Client: Which surface does this nanobody cover on its target, a UPF0033 domain-containing protein from Alphaproteobacteria?

The target sequence is MKKSDFTGLKCPLPVLKAKRVIKKMKQGESHQFLSDDPGSPIDFSHLCEVENLELNFVKTNGIFLFNIRKR

The starting nanobody is DVQLVESGGGLVQPGGSLRLSCAASGRTFSTSIMGWFRQAPGKAREFVVAINRFNMTLDAVSLEGRFTISRDNAKNTVYLQINSLRPEDTAVYYCASFPQSGRILPLDEDNVDYWGQGTLVTVSS

Modelled complex:
């Protein structure tokens, strides 16, 4: 699974950069995004709701890991 | 409701490997997010790894990739492969299932839907 590390970036940059990556993804493709910005859970959840994307995430060691799949 | 039964725990030597199994029964297993947590003596229970219905995995960074989750939907079973075992991996390992995806919630202890009873892994010094 491909990964993008957006740690160190602040809202709204992680979700904006993720949106560009997601636009290039094919149906059924998955991608992991890393962020340490406290606003990312809200931003990524909103993005995935609007774009009808599958999202799972966890916070571990101060880092959010977002797994996103294009339906 | 879902019942989760772990097995495969036991005594192993440092540097060894162990495979844990979690047999699920009840509701539809194949669409559930499944995971493993562990609780070392005197410590809080901590997230280890999770897998969703698309086989996308999330693992705790501190475990350095030594823990691999997999699932077999035909057998309603989740596996945890633990490699390069260290004495600090000694813990009770718990299988967990998370609510299905109507809400987007973090995969932490507070959002677990069902817990197994736990299986003890002891790594001898």
């Amino acid at each position: 699974m491909k990964k993008s590390d957006f740690t160190g970036l602040k809202c709204p940059l992680p979700v904006l950069k993720a949106k560009r990556v997601i636009k290039k993804m094919k149906q059924g493709e998955s991608h992991q995004f890393l962020s340490d910005d406290p606003g990312s859970p809200i931003d990524f959840s909103h993005l995935c709701e609007v774009e009808n994307l599958e999202l799972n995430f966890v916070k571990t060691n101060g880092i959010f890991l977002f797994n996103i799949r294009k339906r | 409701d879902v019942q989760l039964v772990e097995s495969g725990g036991g005594l192993v030597q440092p540097g060894g490997s162990l495979r844990l199994s979690c047999a699920a029964s009840g509701r539809t297993f194949s669409t559930s997010i499944m995971g493993w947590f562990r609780q070392a003596p005197g410590k809080a229970r901590e997230f280890v790894v999770a897998i969703n219905r698309f086989n996308m995995t999330l693992d705790a960074v501190s475990l350095e990739g030594r823990f691999t989750i997999s699932r077999d939907n035909a057998k309603n079973t989740v596996y945890l492969q633990i490699n390069s075992l260290r004495p600090e991996d000694t813990a009770v390992y718990y299988c967990a299932s998370f609510p299905q995806s109507g809400r987007i919630l973090p995969l932490d202890e507070d959002n677990v839907d069902y817990w197994g009873q736990g299986t003890l892994v002891t790594v001898s010094s």

Consultant: It covers the target strand running from Glu54 through Val58, the neighbouring strand around Asn67, and part of a helix at Ser45. CDR2 lies across the strands, while CDR3 reaches toward the helix. Numbering is sequential along each chain, not by an antibody scheme. All structures and outcomes here are predictions, with no affinity measurements behind them.

Client: What about the binder swaps Ile33→Thr and Leu107→Gly? Ile33 in CDR1 grazes target Asn56; Leu107 in CDR3 rests on Val58 and bonds backbone to backbone with Phe57.

Consultant: That design is expected to be a weaker binder. Its pose is uncertain. Glycine may loosen the backbone pairing, but either swap could be responsible.

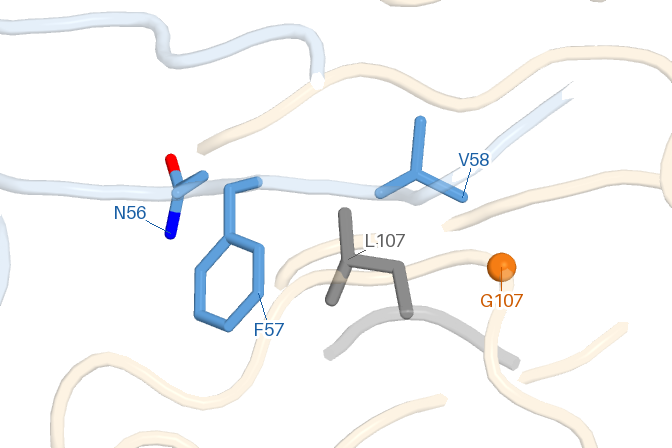
Leu107→Gly near target Asn56, Phe57 and Val58, with the old side chain gray, the new orange and the target blue. Only one of the repeated predictions is pictured each time, with dashes for its possible hydrogen bonds; the text goes by what most predictions agree on, which may be fewer bonds.

Client: And Ile104→Phe with Asp108→Thr, both in CDR3? Ile104 touches target Ser45, Leu55 and Phe57; Asp108 has no stable partner.

Consultant: The prediction is essentially unchanged. Phe104 trades target Phe57 for Glu49, perhaps an even exchange, and Thr108 remains unengaged.

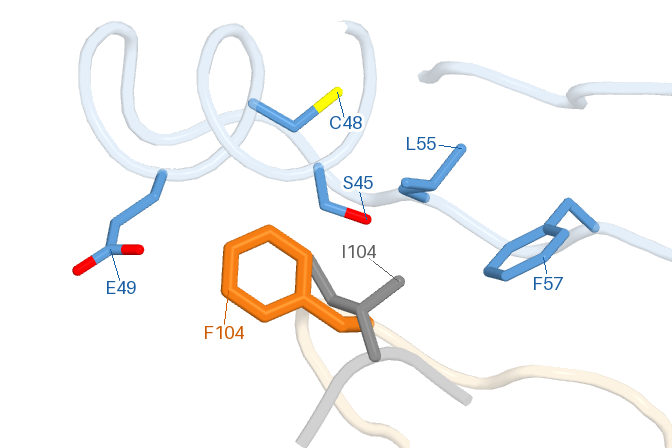
Ile104→Phe beside target Ser45, Glu49, Leu55 and Phe57.

Client: Met56 in CDR2 lies against target Met1, Ser30, Asn67, Ile68 and Arg69. What does Met56→Gln do?

Consultant: Predicted binding stays about level. The pose is too uncertain to show what glutamine touches, so the contacts offer no explanation.

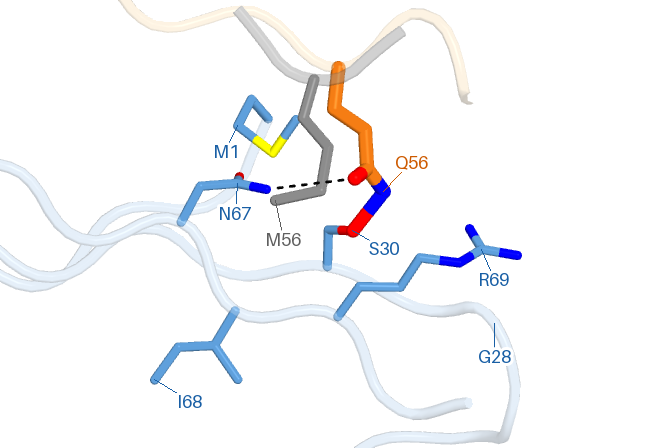
Met56→Gln near target Met1, Ser30 and Asn67 through Arg69.

Client: What of Leu58→Thr? This CDR2 leucine sits on target Asn56, Phe57, Val58, Leu65 and Asn67.

Consultant: It is expected to hurt. No reliable pose emerges, but a shorter, more polar side chain plausibly covers this partly hydrophobic patch less well.

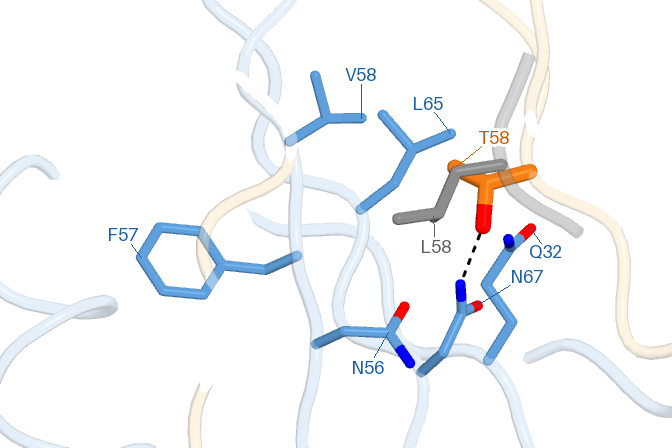
Leu58→Thr over target Asn56 through Val58, Leu65 and Asn67.

Client: Leu105 in CDR3 only brushes target Phe57. How does Leu105→Val fare?

Consultant: It is a large predicted gain, and this design becomes the parent sequence. Val105 forms backbone hydrogen bonds with target Leu55 and Phe57, while binder Arg103 gains bonds to the backbone of Cys48 and Leu53. Small, β-branched valine favors an extended conformation, which probably helps CDR3 pair with the target strand.

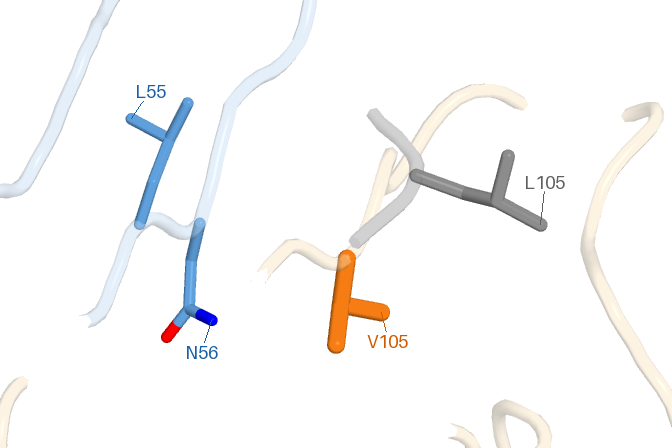
Leu105→Val alongside target Leu55 and Asn56.

Client: Suppose we combine Asp59→Arg and Val105→Gly. Asp59 in CDR2 grazes target Leu65, and Val105 makes that strand pairing.

Consultant: Expect a much weaker binder. Arg59 still only skims Leu65, Gly105 loses the pairing, and binder Arg103 lets go of target Cys48 and Asn52. Glycine's flexibility is a likely cause, though Arg59 may contribute.

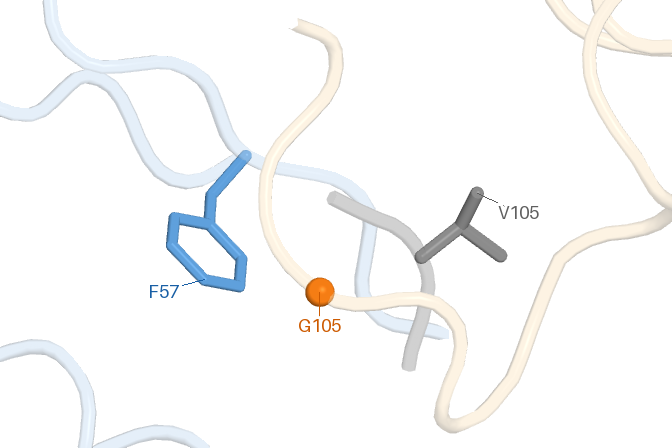
Val105→Gly near target Phe57.

Client: And Arg103→Gly? This CDR3 arginine hydrogen-bonds to target Asn52 and the backbones of Cys48, Glu49, Leu53 and Leu55. It also forms a salt bridge with Glu49 and lies against Glu54 and the like-charged Arg71.

Consultant: That is a large predicted loss. Only the backbone bond to Leu55 survives. The long, positive side chain seems to anchor the loop at the helix end, where backbone carbonyls and an acidic residue suit it.

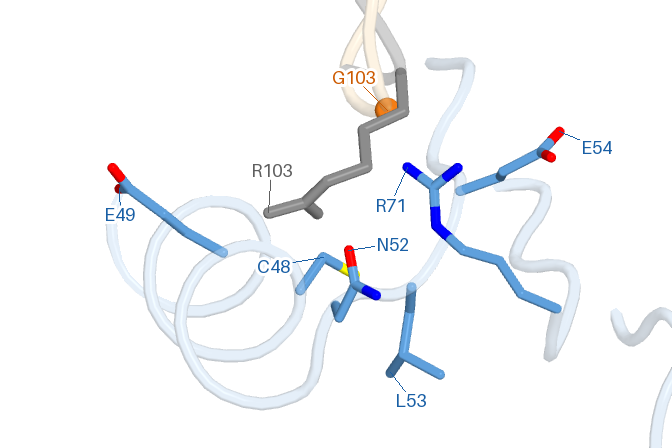
Arg103→Gly with target Cys48, Glu49, Asn52, Leu53, Glu54 and Arg71.

Client: Ile104 now nestles against target Cys48, Glu49 and Leu55. What happens with Ile104→Tyr?

Consultant: It is expected to hurt badly. Tyr104 touches Ser45, Cys48 and Leu55, while binder Arg103 loses its bonds to the Cys48 and Leu53 backbone. The bulky ring may push the neighbouring anchor out of place.

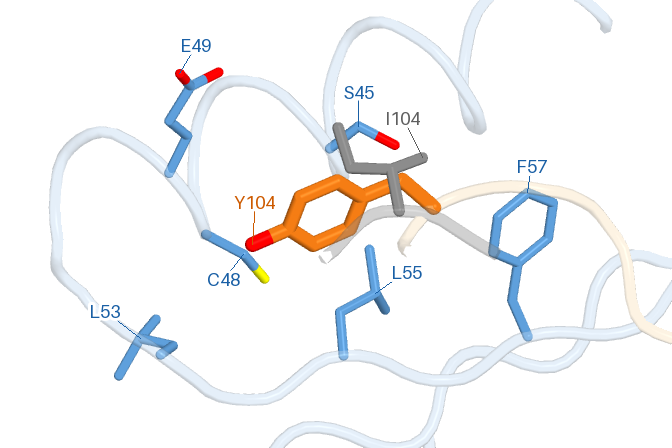
Ile104→Tyr among target Ser45, Cys48, Glu49 and Leu55.

Client: How about Phe54→Glu in CDR2, where the ring leans on target Glu54 and Arg69?

Consultant: Little changes in predicted binding, so the parent sequence stays. The new glutamate forms a salt bridge with target Arg69, which may merely offset the lost ring packing.

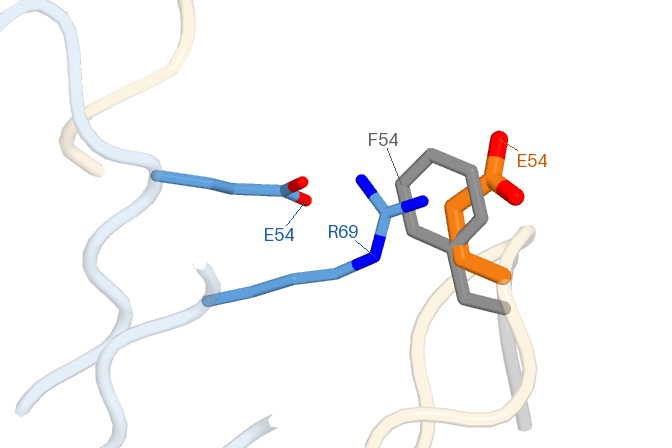
Binder Phe54→Glu facing target Glu54 and Arg69.

Client: What about Ile33→Ala with Ser101→Arg? Ile33 just reaches target Asn56, and Ser101 in CDR3 has no lasting contact.

Consultant: This design is expected to be a stronger binder, and both swaps enter the parent sequence. Neither new residue steadily touches the target. CDR2 shifts, with binder Phe54 exchanging its packing for a backbone hydrogen bond to target Arg69. The benefit may be indirect and cannot be assigned to either swap.

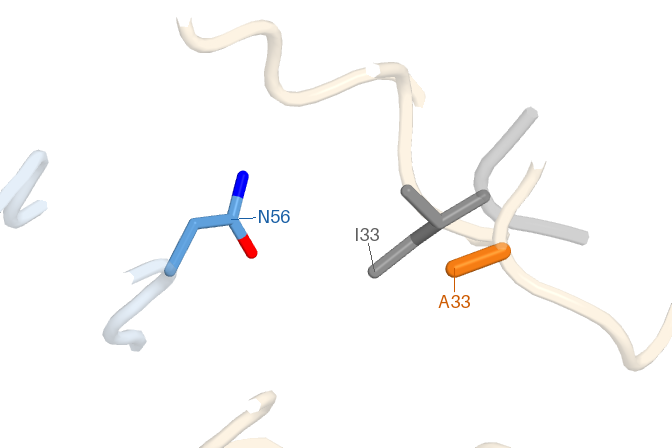
Ile33→Ala near target Asn56.

Client: And Arg103→Tyr with Ile104→Tyr? Arg103 holds the target's helix end, and Ile104 contacts Cys48, Glu49 and Leu55.

Consultant: Together they bring a large predicted loss. Tyr103 meets target Glu54 and Arg71, and Tyr104 bonds to the Ser45 and Glu49 backbone, but arginine's network is gone. Tyr104 is already unfavorable alone, so Tyr103's share is unclear.

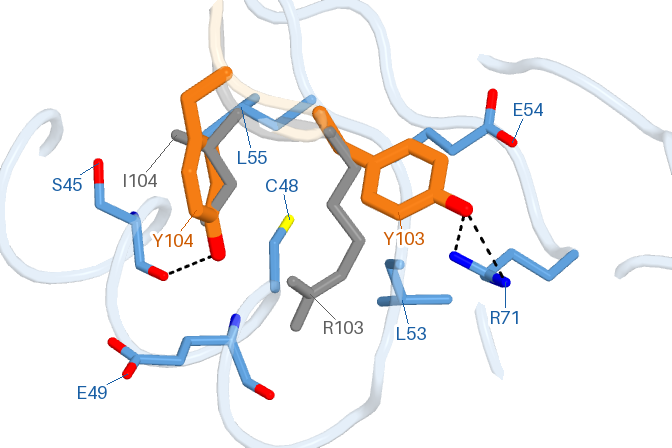
Arg103→Tyr and Ile104→Tyr with target Ser45, Glu49, Glu54, Leu55 and Arg71.

Client: Consider Leu58→Trp with Ile104→Lys. Leu58 covers target Gln32, Asn56 through Val58, and Leu65; Ile104 sits between the helix and Leu55.

Consultant: The design is expected to be a far weaker binder. Trp58 bonds to the backbone of target Asn56 and Leu65, but Lys104 touches only Ser45. Losing hydrophobic packing there could explain it, although tryptophan's bulk may also matter.

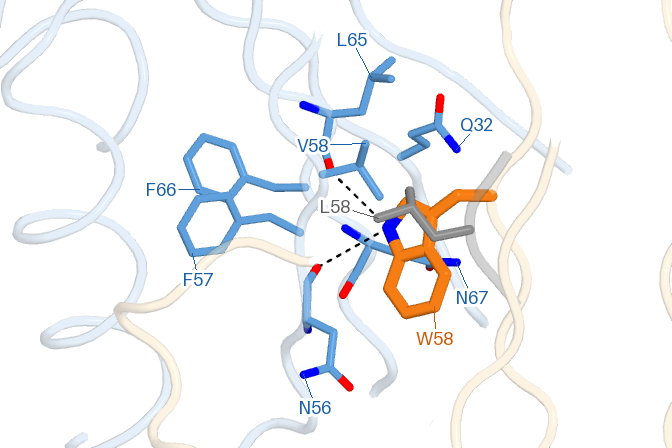
Leu58→Trp over target Asn56, Val58, Leu65 and Asn67.

Client: What do Arg103→Glu and Val105→Leu do? Arg103 bridges to target Glu49, and Val105 pairs with Leu55 and Phe57.

Consultant: They are expected to hurt considerably, and the pose cannot be trusted. Glutamate would presumably repel target Glu49 and Glu54, while leucine undoes an earlier predicted gain.

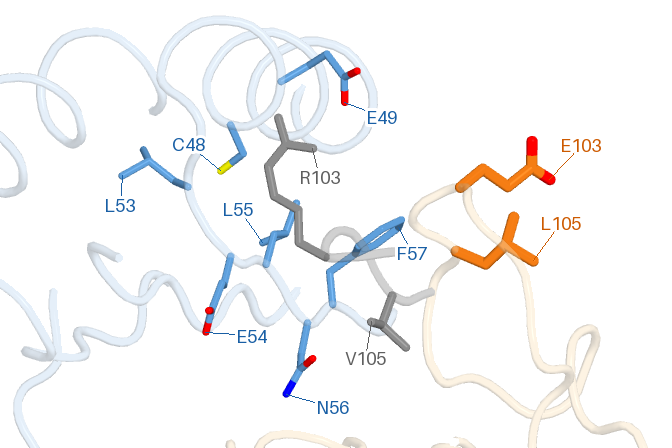
Arg103→Glu and Val105→Leu near target Glu49, Glu54, Leu55 and Phe57.

Client: And Gly102→Pro with Val105→Ile? Gly102 in CDR3 has no steady partner, while Val105 bonds to the target strand.

Consultant: That comes out as a predicted loss. Ile105 keeps the pairing and adds contact with target Asn56, Pro102 grazes Glu54, and binder Phe54 loses its bond to Arg69. Proline's rigidity or isoleucine's extra size may be at fault; the contacts don't settle it.

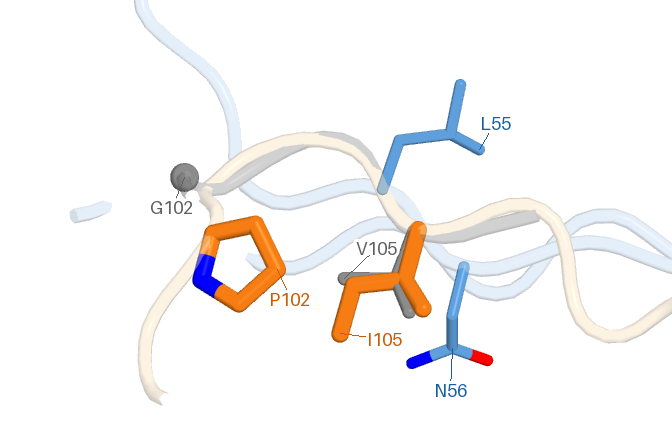
Gly102→Pro and Val105→Ile near target Leu55 and Asn56.

Client: What about Ile104→Phe and Asp108→Thr on the present parent sequence? Ile104 meets target Cys48, Glu49 and Leu55; Asp108 now touches Val58 and bonds to the Lys59 backbone.

Consultant: This time there is a large predicted loss. Phe104 adds contact with Ser45, but Thr108 lacks the Lys59 bond and binder Arg103 loses its bond to the Glu49 backbone. Swaps tolerated earlier may become costly once CDR3 fits closely.

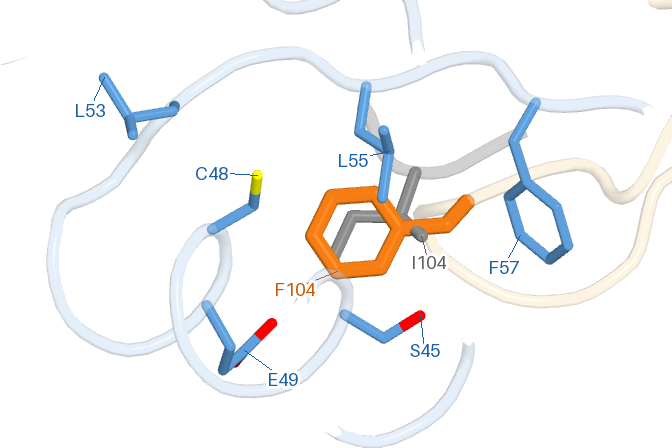
Ile104→Phe among target Ser45, Cys48, Glu49 and Leu55.

Client: How do Phe54→Tyr and Asn111→Leu fare? Phe54 has its backbone bond to target Arg69, and Asn111 in CDR3 makes no regular contact.

Consultant: They are expected to help, and both are kept. Tyr54 retains that bond and Leu111 has no steady partner, so the contacts don't reveal why, or which swap matters.

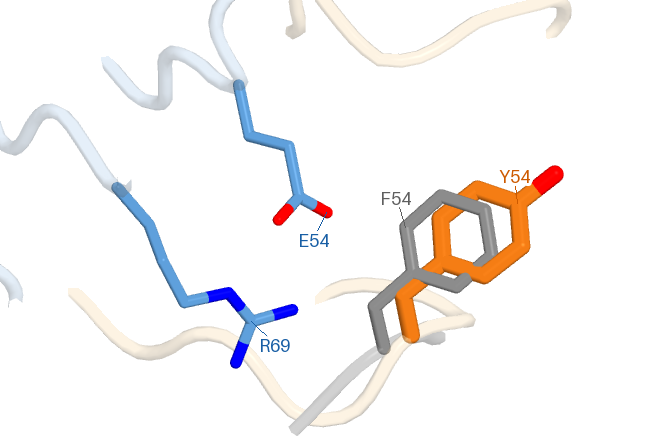
Binder Phe54→Tyr beside target Glu54 and Arg69.

Client: Which design is best overall?

Consultant: That one, carrying Ala33, Tyr54, Arg101, Val105 and Leu111. It is expected to be a much stronger binder than the start, and its interface is modelled with confidence.

Its sequence is DVQLVESGGGLVQPGGSLRLSCAASGRTFSTSAMGWFRQAPGKAREFVVAINRYNMTLDAVSLEGRFTISRDNAKNTVYLQINSLRPEDTAVYYCASFPQRGRIVPLDEDLVDYWGQGTLVTVSS

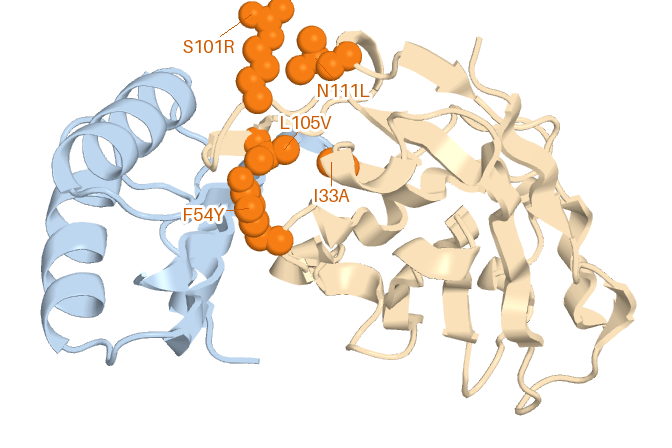
The final complex, target pale blue and binder pale orange, with changed side chains as orange spheres.

Client: So what does this target want from a binder?

Consultant: The predictions favor a CDR3 that pairs with the target strand at Leu55 and Phe57, through the backbones of binder residues 103, 105 and 107. They favor compact valine at 105, isoleucine at 104 against target Cys48, Glu49 and Leu55, and arginine at 103. In the final model that arginine lies against target Glu54 and Arg71, although its earlier bonds at the helix end are not evident. Binder Leu107 and Asp108 continue the contact toward target Lys59.

In CDR2, leucine at 58 suits the patch around target Val58 and Leu65, while position 54 tolerates an aromatic or acidic side chain beside target Arg69. The predictions argue against removing Arg103, shrinking Leu58 to threonine, or putting a large ring at 104 once the loop is paired. Glycine at 105 or 107 and lysine at 104 also look risky, though each appears only alongside another swap.